# A nanobody against a TetR-family regulator

Our starting design is a nanobody with no settled position on its target, a TetR-family transcriptional regulator from an unclassified Pseudobutyrivibrio. Every structure and binding outcome here is computed, not measured.

Target: MARRKKEEAIVHQERIAEAAMELFKTKGISNTKMDEIAAAAGYGKATLYVYFKNKQEIISFLAYYSFSKLKDAIVQAVEVGNERKEIFLGVCKSIESFEKDYPDFFRMSLGNVTESIEPESKWAKFTYEVGEEINKIIIQYLEDGVSSRVFSKIDNYYEGIFRIWGMVSGLIMISGSKENYLKSETSFDREKFLEEGYVKIYETLLL

Starting nanobody: DVQLVESGGGLVQPGGSLRLSCAASESTIRYYSMAWYRQGPGEQRELVAVIYTSGGTDYADSVKGRFTISRDNAKNMVYLLMSNLRPEDTAVYYCNRLLGTPWGQGTQVTVSS

Numbering runs sequentially along each chain, without an antibody scheme. Changes are always in the binder.

## L99F

We begin in CDR3, where Leu99 has no defined contacts. The predicted effect of L99F on binding is an improvement. The nanobody settles, with Phe99 against the target's Ile10, Tyr64, Trp123 and Phe126, a hydrophobic patch that plausibly suits an aromatic ring. This becomes the running best.

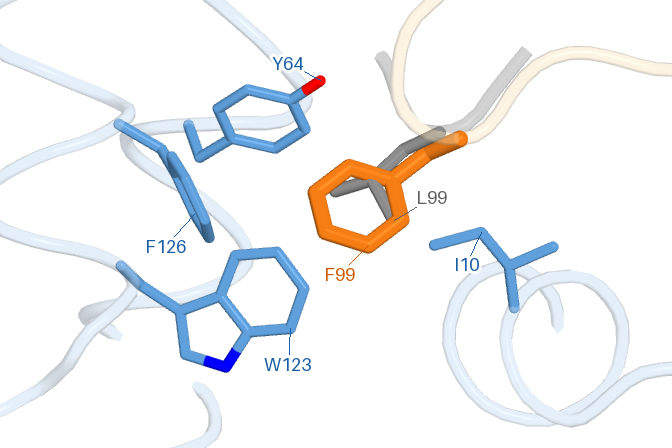
L99F, old side chain gray and new orange, with target Ile10, Tyr64, Trp123 and Phe126 in blue. These views use one predicted model apiece and draw its polar contacts as dashes; the text goes by what most predictions agree on, which may be fewer bonds.

## S33K+F99W

Ser33 in CDR1 hydrogen-bonds to the target's Glu133, while Phe99 occupies that patch. All told, this mutant is predicted to bind far more weakly. No reliable placement emerges. Both side chains grow, so crowding is possible, but we cannot single out either.

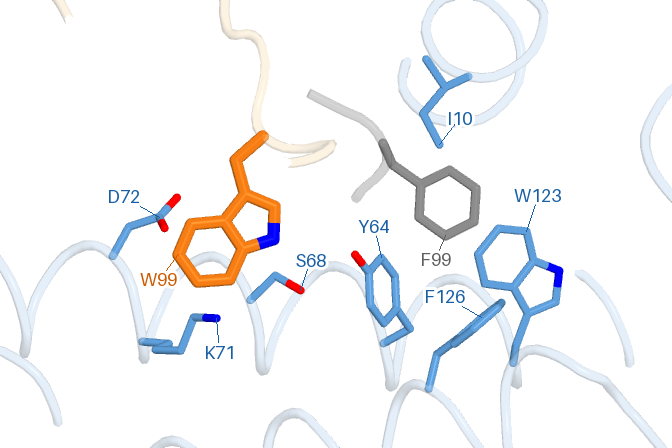
F99W overlaid on the earlier pose, near target Tyr64, Trp123 and Phe126.

## S33G+Y52F

Now we change Ser33, Glu133's partner, together with CDR2's Tyr52, which rests on target Lys125, Phe126 and Glu129. In the model, the pair makes the binder stickier.

Gly33 bonds to Glu133 through its backbone, and Phe52 keeps Phe126 and Glu129. New hydrogen bonds join the binder's Thr53 backbone to Glu133, Ser54 to Glu129, and the Thr57 backbone to Lys125. Trimming these side chains may let CDR2 sit closer. We keep both changes.

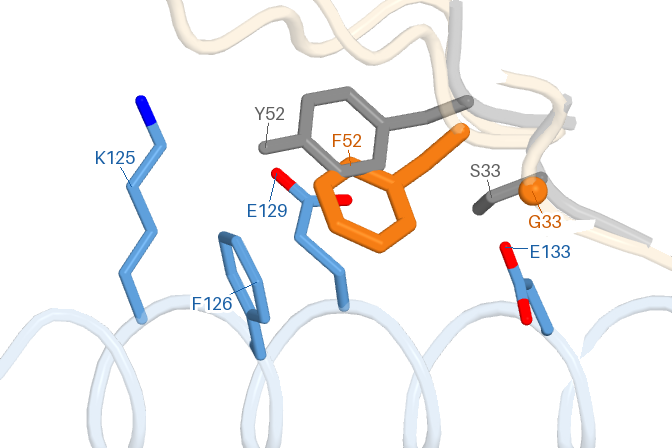
S33G+Y52F with target Lys125, Phe126, Glu129 and Glu133.

## Y32E

Tyr32 in CDR1 lies against the target's Lys71 and hydrogen-bonds to its Asp72. Against the running best, Y32E likely loses on binding, by a wide margin. Glu32 forms a salt bridge with Lys71 but brings negative charge beside Asp72. Repulsion and the missing ring probably outweigh the bridge.

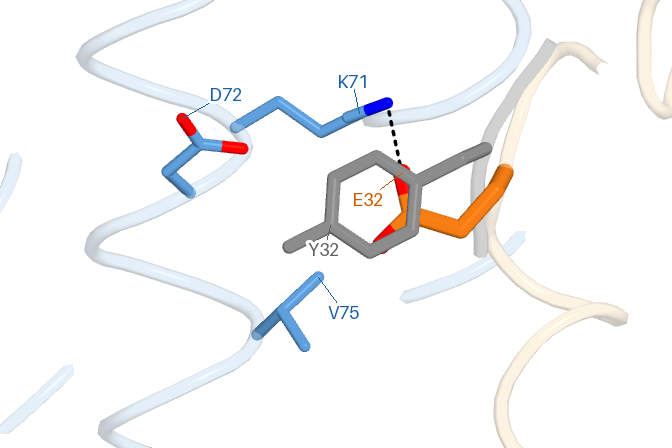
Y32E with target Lys71, Asp72 and Val75.

## Y32R+G33I

Here we replace Tyr32, beside Lys71 and Asp72, and Gly33, whose backbone meets Glu133. The computed effect on binding is a large reduction. The model cannot place this mutant with confidence. Isoleucine may crowd the backbone contact, though arginine could equally be responsible.

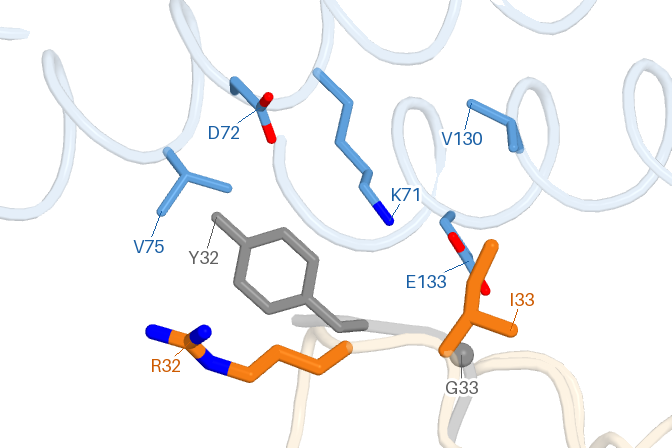
Y32R+G33I overlaid on the earlier pose, near target Lys71, Asp72 and Glu133.

## Y31K+T57D

Tyr31 in CDR1 covers the target's Val75, Glu79 and Ile137, hydrogen-bonding to Glu79 and, by its backbone, to Lys71. Thr57's backbone bonds to Lys125. Altogether, we expect weaker binding from this mutant.

The backbone bonds survive and Lys31 pairs with Glu79, but the Val75 and Ile137 packing goes. The binder also loses its Arg30–Glu79 salt bridge and Tyr32–Asp72 hydrogen bond. Charge may be a poor substitute for hydrophobic cover, though Asp57 could contribute.

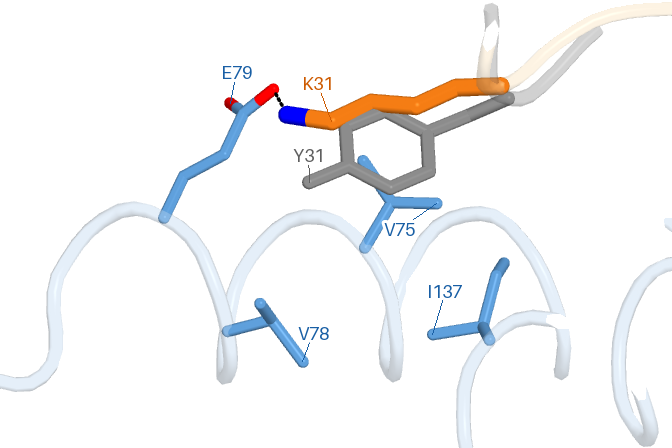
Y31K with target Val75, Val78, Glu79 and Ile137.

## R30V+F99I

Arg30 in CDR1 makes that bridge to Glu79, and Phe99 sits in the hydrophobic patch. These changes leave the binder far less sticky in the prediction. It has no dependable pose, so we have no contacts to tell us which change matters.

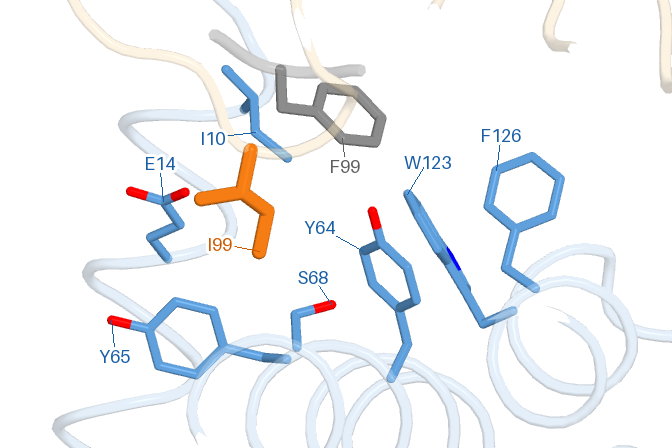
F99I with target Ile10, Tyr64, Trp123 and Phe126.

## Y32K+D58F

Tyr32 touches Lys71 and Asp72, while CDR2's Asp58 forms a salt bridge with target Lys125 and leans on Phe126. Against the running best, this pair likely loses on binding.

Lys32 pairs with Asp72, Phe58 meets target Lys122 and Phe126, and Thr53 gains a hydrogen bond to Glu133. However, the Lys125 bridge disappears, along with the Arg30 and Tyr31 bonds to Glu79 and Gly33's bond to Glu133. The cost seems spread across both loops.

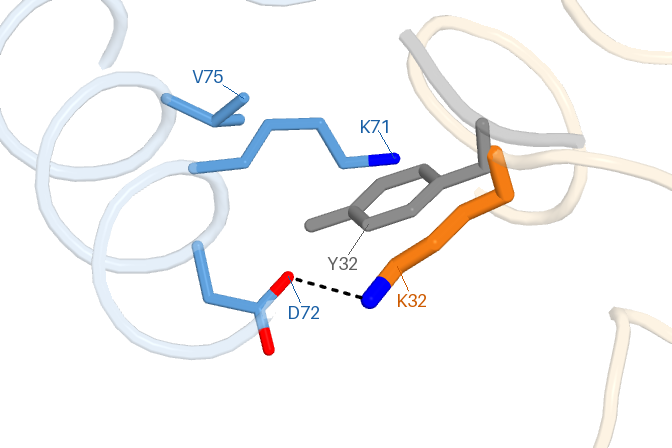
Y32K with target Lys71, Asp72 and Val75.

## F99G

Next we remove the ring that contacts Ile10, Tyr64, Trp123 and Phe126. The predicted effect of F99G on binding is roughly neutral. Gly99 only grazes Tyr64, so the contacts do not explain the tie. Perhaps the other loops now hold the pose. We retain Phe99.

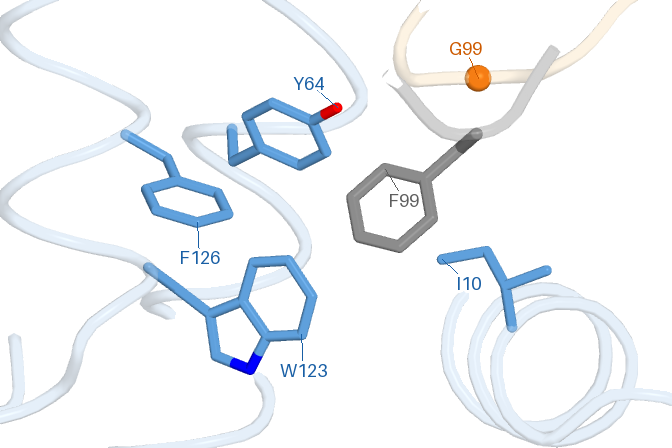
F99G with target Ile10, Tyr64, Trp123 and Phe126.

## T53D+G100S

Thr53 rests on Glu133, its backbone bonding to that residue and to target Lys136. Gly100 in CDR3 has no lasting contact. All told, this mutant is predicted to bind far more strongly.

Asp53 preserves those contacts and adds packing and a salt bridge with Lys136. Ser54 reaches target Glu132, although Arg30 lets go of Glu79. Ser100 still has no lasting partner. A better fit at 53 is plausible, but Ser100 might shape its loop. Both changes enter the running best.

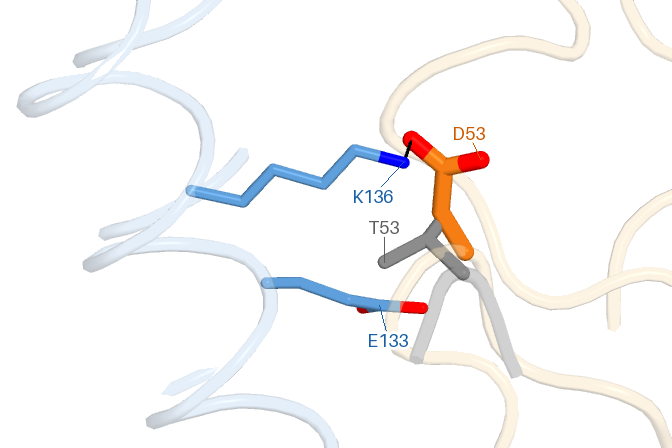
T53D with target Glu133 and Lys136.

## F52G

Phe52 now lies across the target's Phe126, Glu129 and Glu133. In the model, F52G makes the binder much less sticky. No stable placement is found, suggesting that this ring anchors CDR2.

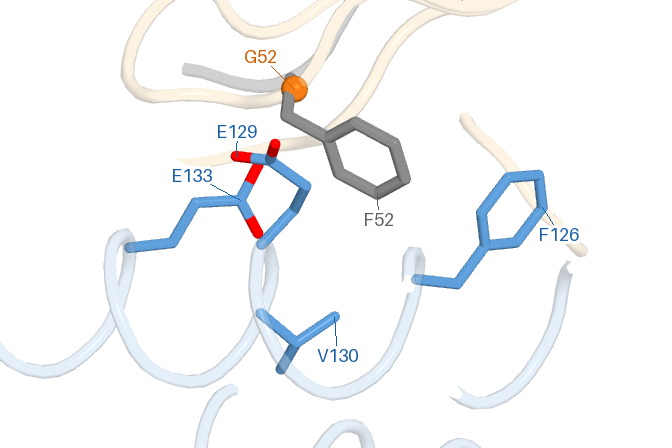
F52G overlaid on the earlier pose, near target Phe126, Glu129, Val130 and Glu133.

## L98W

Leu98 in CDR3 touches the target's Phe126. Against the running best, L98W likely loses heavily on binding.

Trp98 packs against Tyr64, Trp123 and Phe126 and hydrogen-bonds to Tyr64. But Phe99 leaves Phe126 and meets target Phe61, while the Gly33–Glu133 and Ser54–Glu132 contacts vanish. The larger ring apparently displaces its neighbor and disturbs the wider fit.

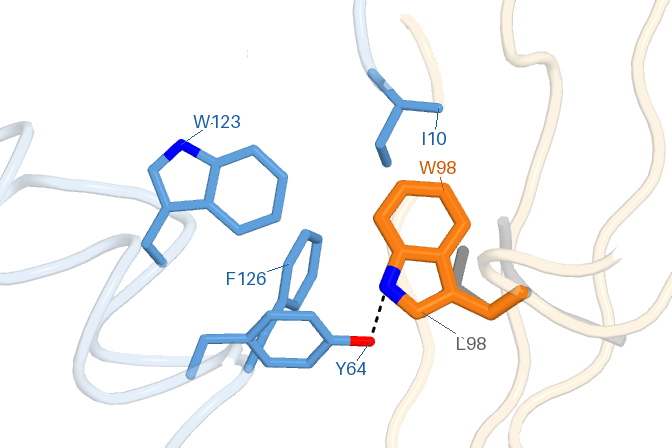
L98W with target Ile10, Tyr64, Trp123 and Phe126.

## D53S+F99Y

Asp53 engages Glu133 and Lys136, and Phe99 fills the hydrophobic patch. The computed effect of this pair on binding is about neutral.

Ser53 keeps the backbone bonds and trades the Lys136 bridge for a hydrogen bond to Glu133. Tyr99 holds the patch and bonds to Lys122, and Arg30 rejoins Glu79. The Lys136 bridge thus looks replaceable, at least with these gains. The running best stands.

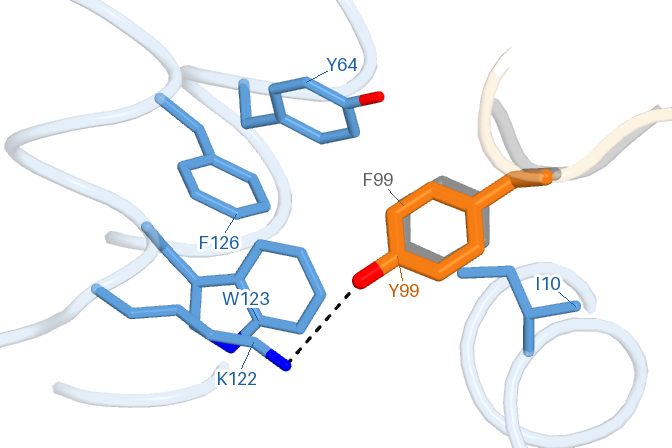
F99Y with target Ile10, Tyr64, Lys122, Trp123 and Phe126.

## Y31N+Y32N

Tyr31 covers Val75, Glu79 and Ile137 with a backbone bond to Lys71, which Tyr32 rests against. Overall, we expect much weaker binding from this mutant.

Asn31 keeps only Ile137 and the backbone bond, and Asn32 hydrogen-bonds to Lys71. In CDR2, Phe52 loses Glu133 and Asp53 loses its backbone bonds. The tyrosines together may brace the neighboring loop.

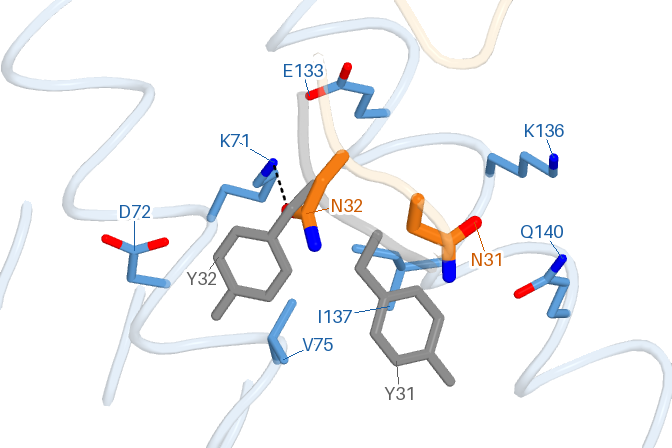
Y31N+Y32N with target Lys71, Asp72, Val75 and Ile137.

## D53V+F99Y

Again we change Asp53, beside Glu133 and Lys136, and Phe99 in the patch. This combination is predicted to make the binder far less sticky.

Tyr99 sits as before and Arg30 regains Glu79. Val53 packs against Glu133 and Lys136 but loses the salt bridge and backbone bond to Lys136. The Phe52–Glu133 and Ser54–Glu132 contacts go too. Only position 53 differs from D53S+F99Y, which implicates valine. A branched, nonpolar side chain probably fits poorly among these charges.

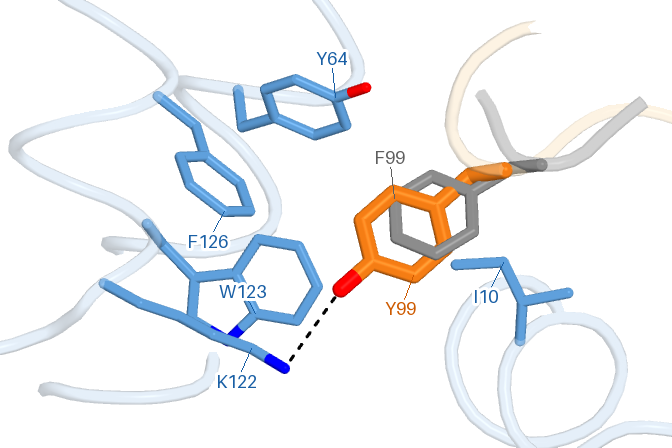
F99Y with target Ile10, Tyr64, Lys122, Trp123 and Phe126.

## What this target wants

Our best design carries S33G+Y52F+T53D+L99F+G100S, with a confidently modelled interface and far better predicted binding than the start.

Final nanobody: DVQLVESGGGLVQPGGSLRLSCAASESTIRYYGMAWYRQGPGEQRELVAVIFDSGGTDYADSVKGRFTISRDNAKNMVYLLMSNLRPEDTAVYYCNRLFSTPWGQGTQVTVSS

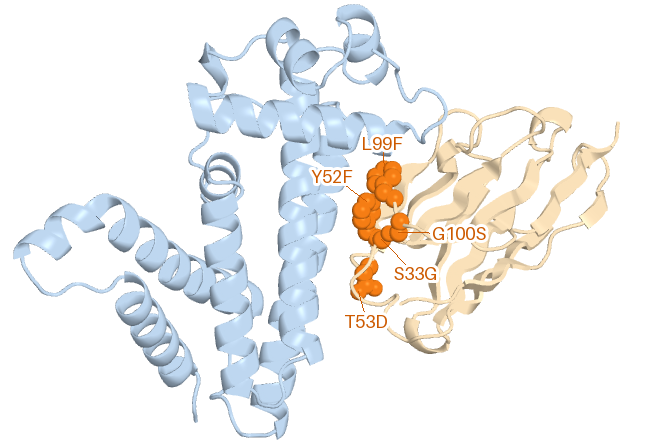
The final complex, target pale blue and binder pale orange, with changed side chains as orange spheres.

In CDR1, the predictions favor tyrosines at 31 and 32, covering the target's Val75, Ile137 and Lys71, and glycine at 33, bonding to Glu133. In CDR2, they favor an aromatic ring at 52 against Phe126, and a small polar residue at 53, aspartate or serine, beside Glu133 and Lys136. The binder's Ser54, Thr57 and Asp58 add polar links to Glu129 and Lys125.

In CDR3, leucine suits 98, and phenylalanine or tyrosine suits the hydrophobic patch at 99, although glycine is tolerated there. Framework Gln44 and Arg45 reach the target's Lys5 and Glu8, but their importance is untested.

The predictions argue against stripping the ring from 52, putting valine at 53 or tryptophan at 98, and placing negative charge beside the target's Asp72. More tentatively, they discourage bulk at 33 and trading the CDR1 tyrosines for charged or small polar residues, even when a new salt bridge forms.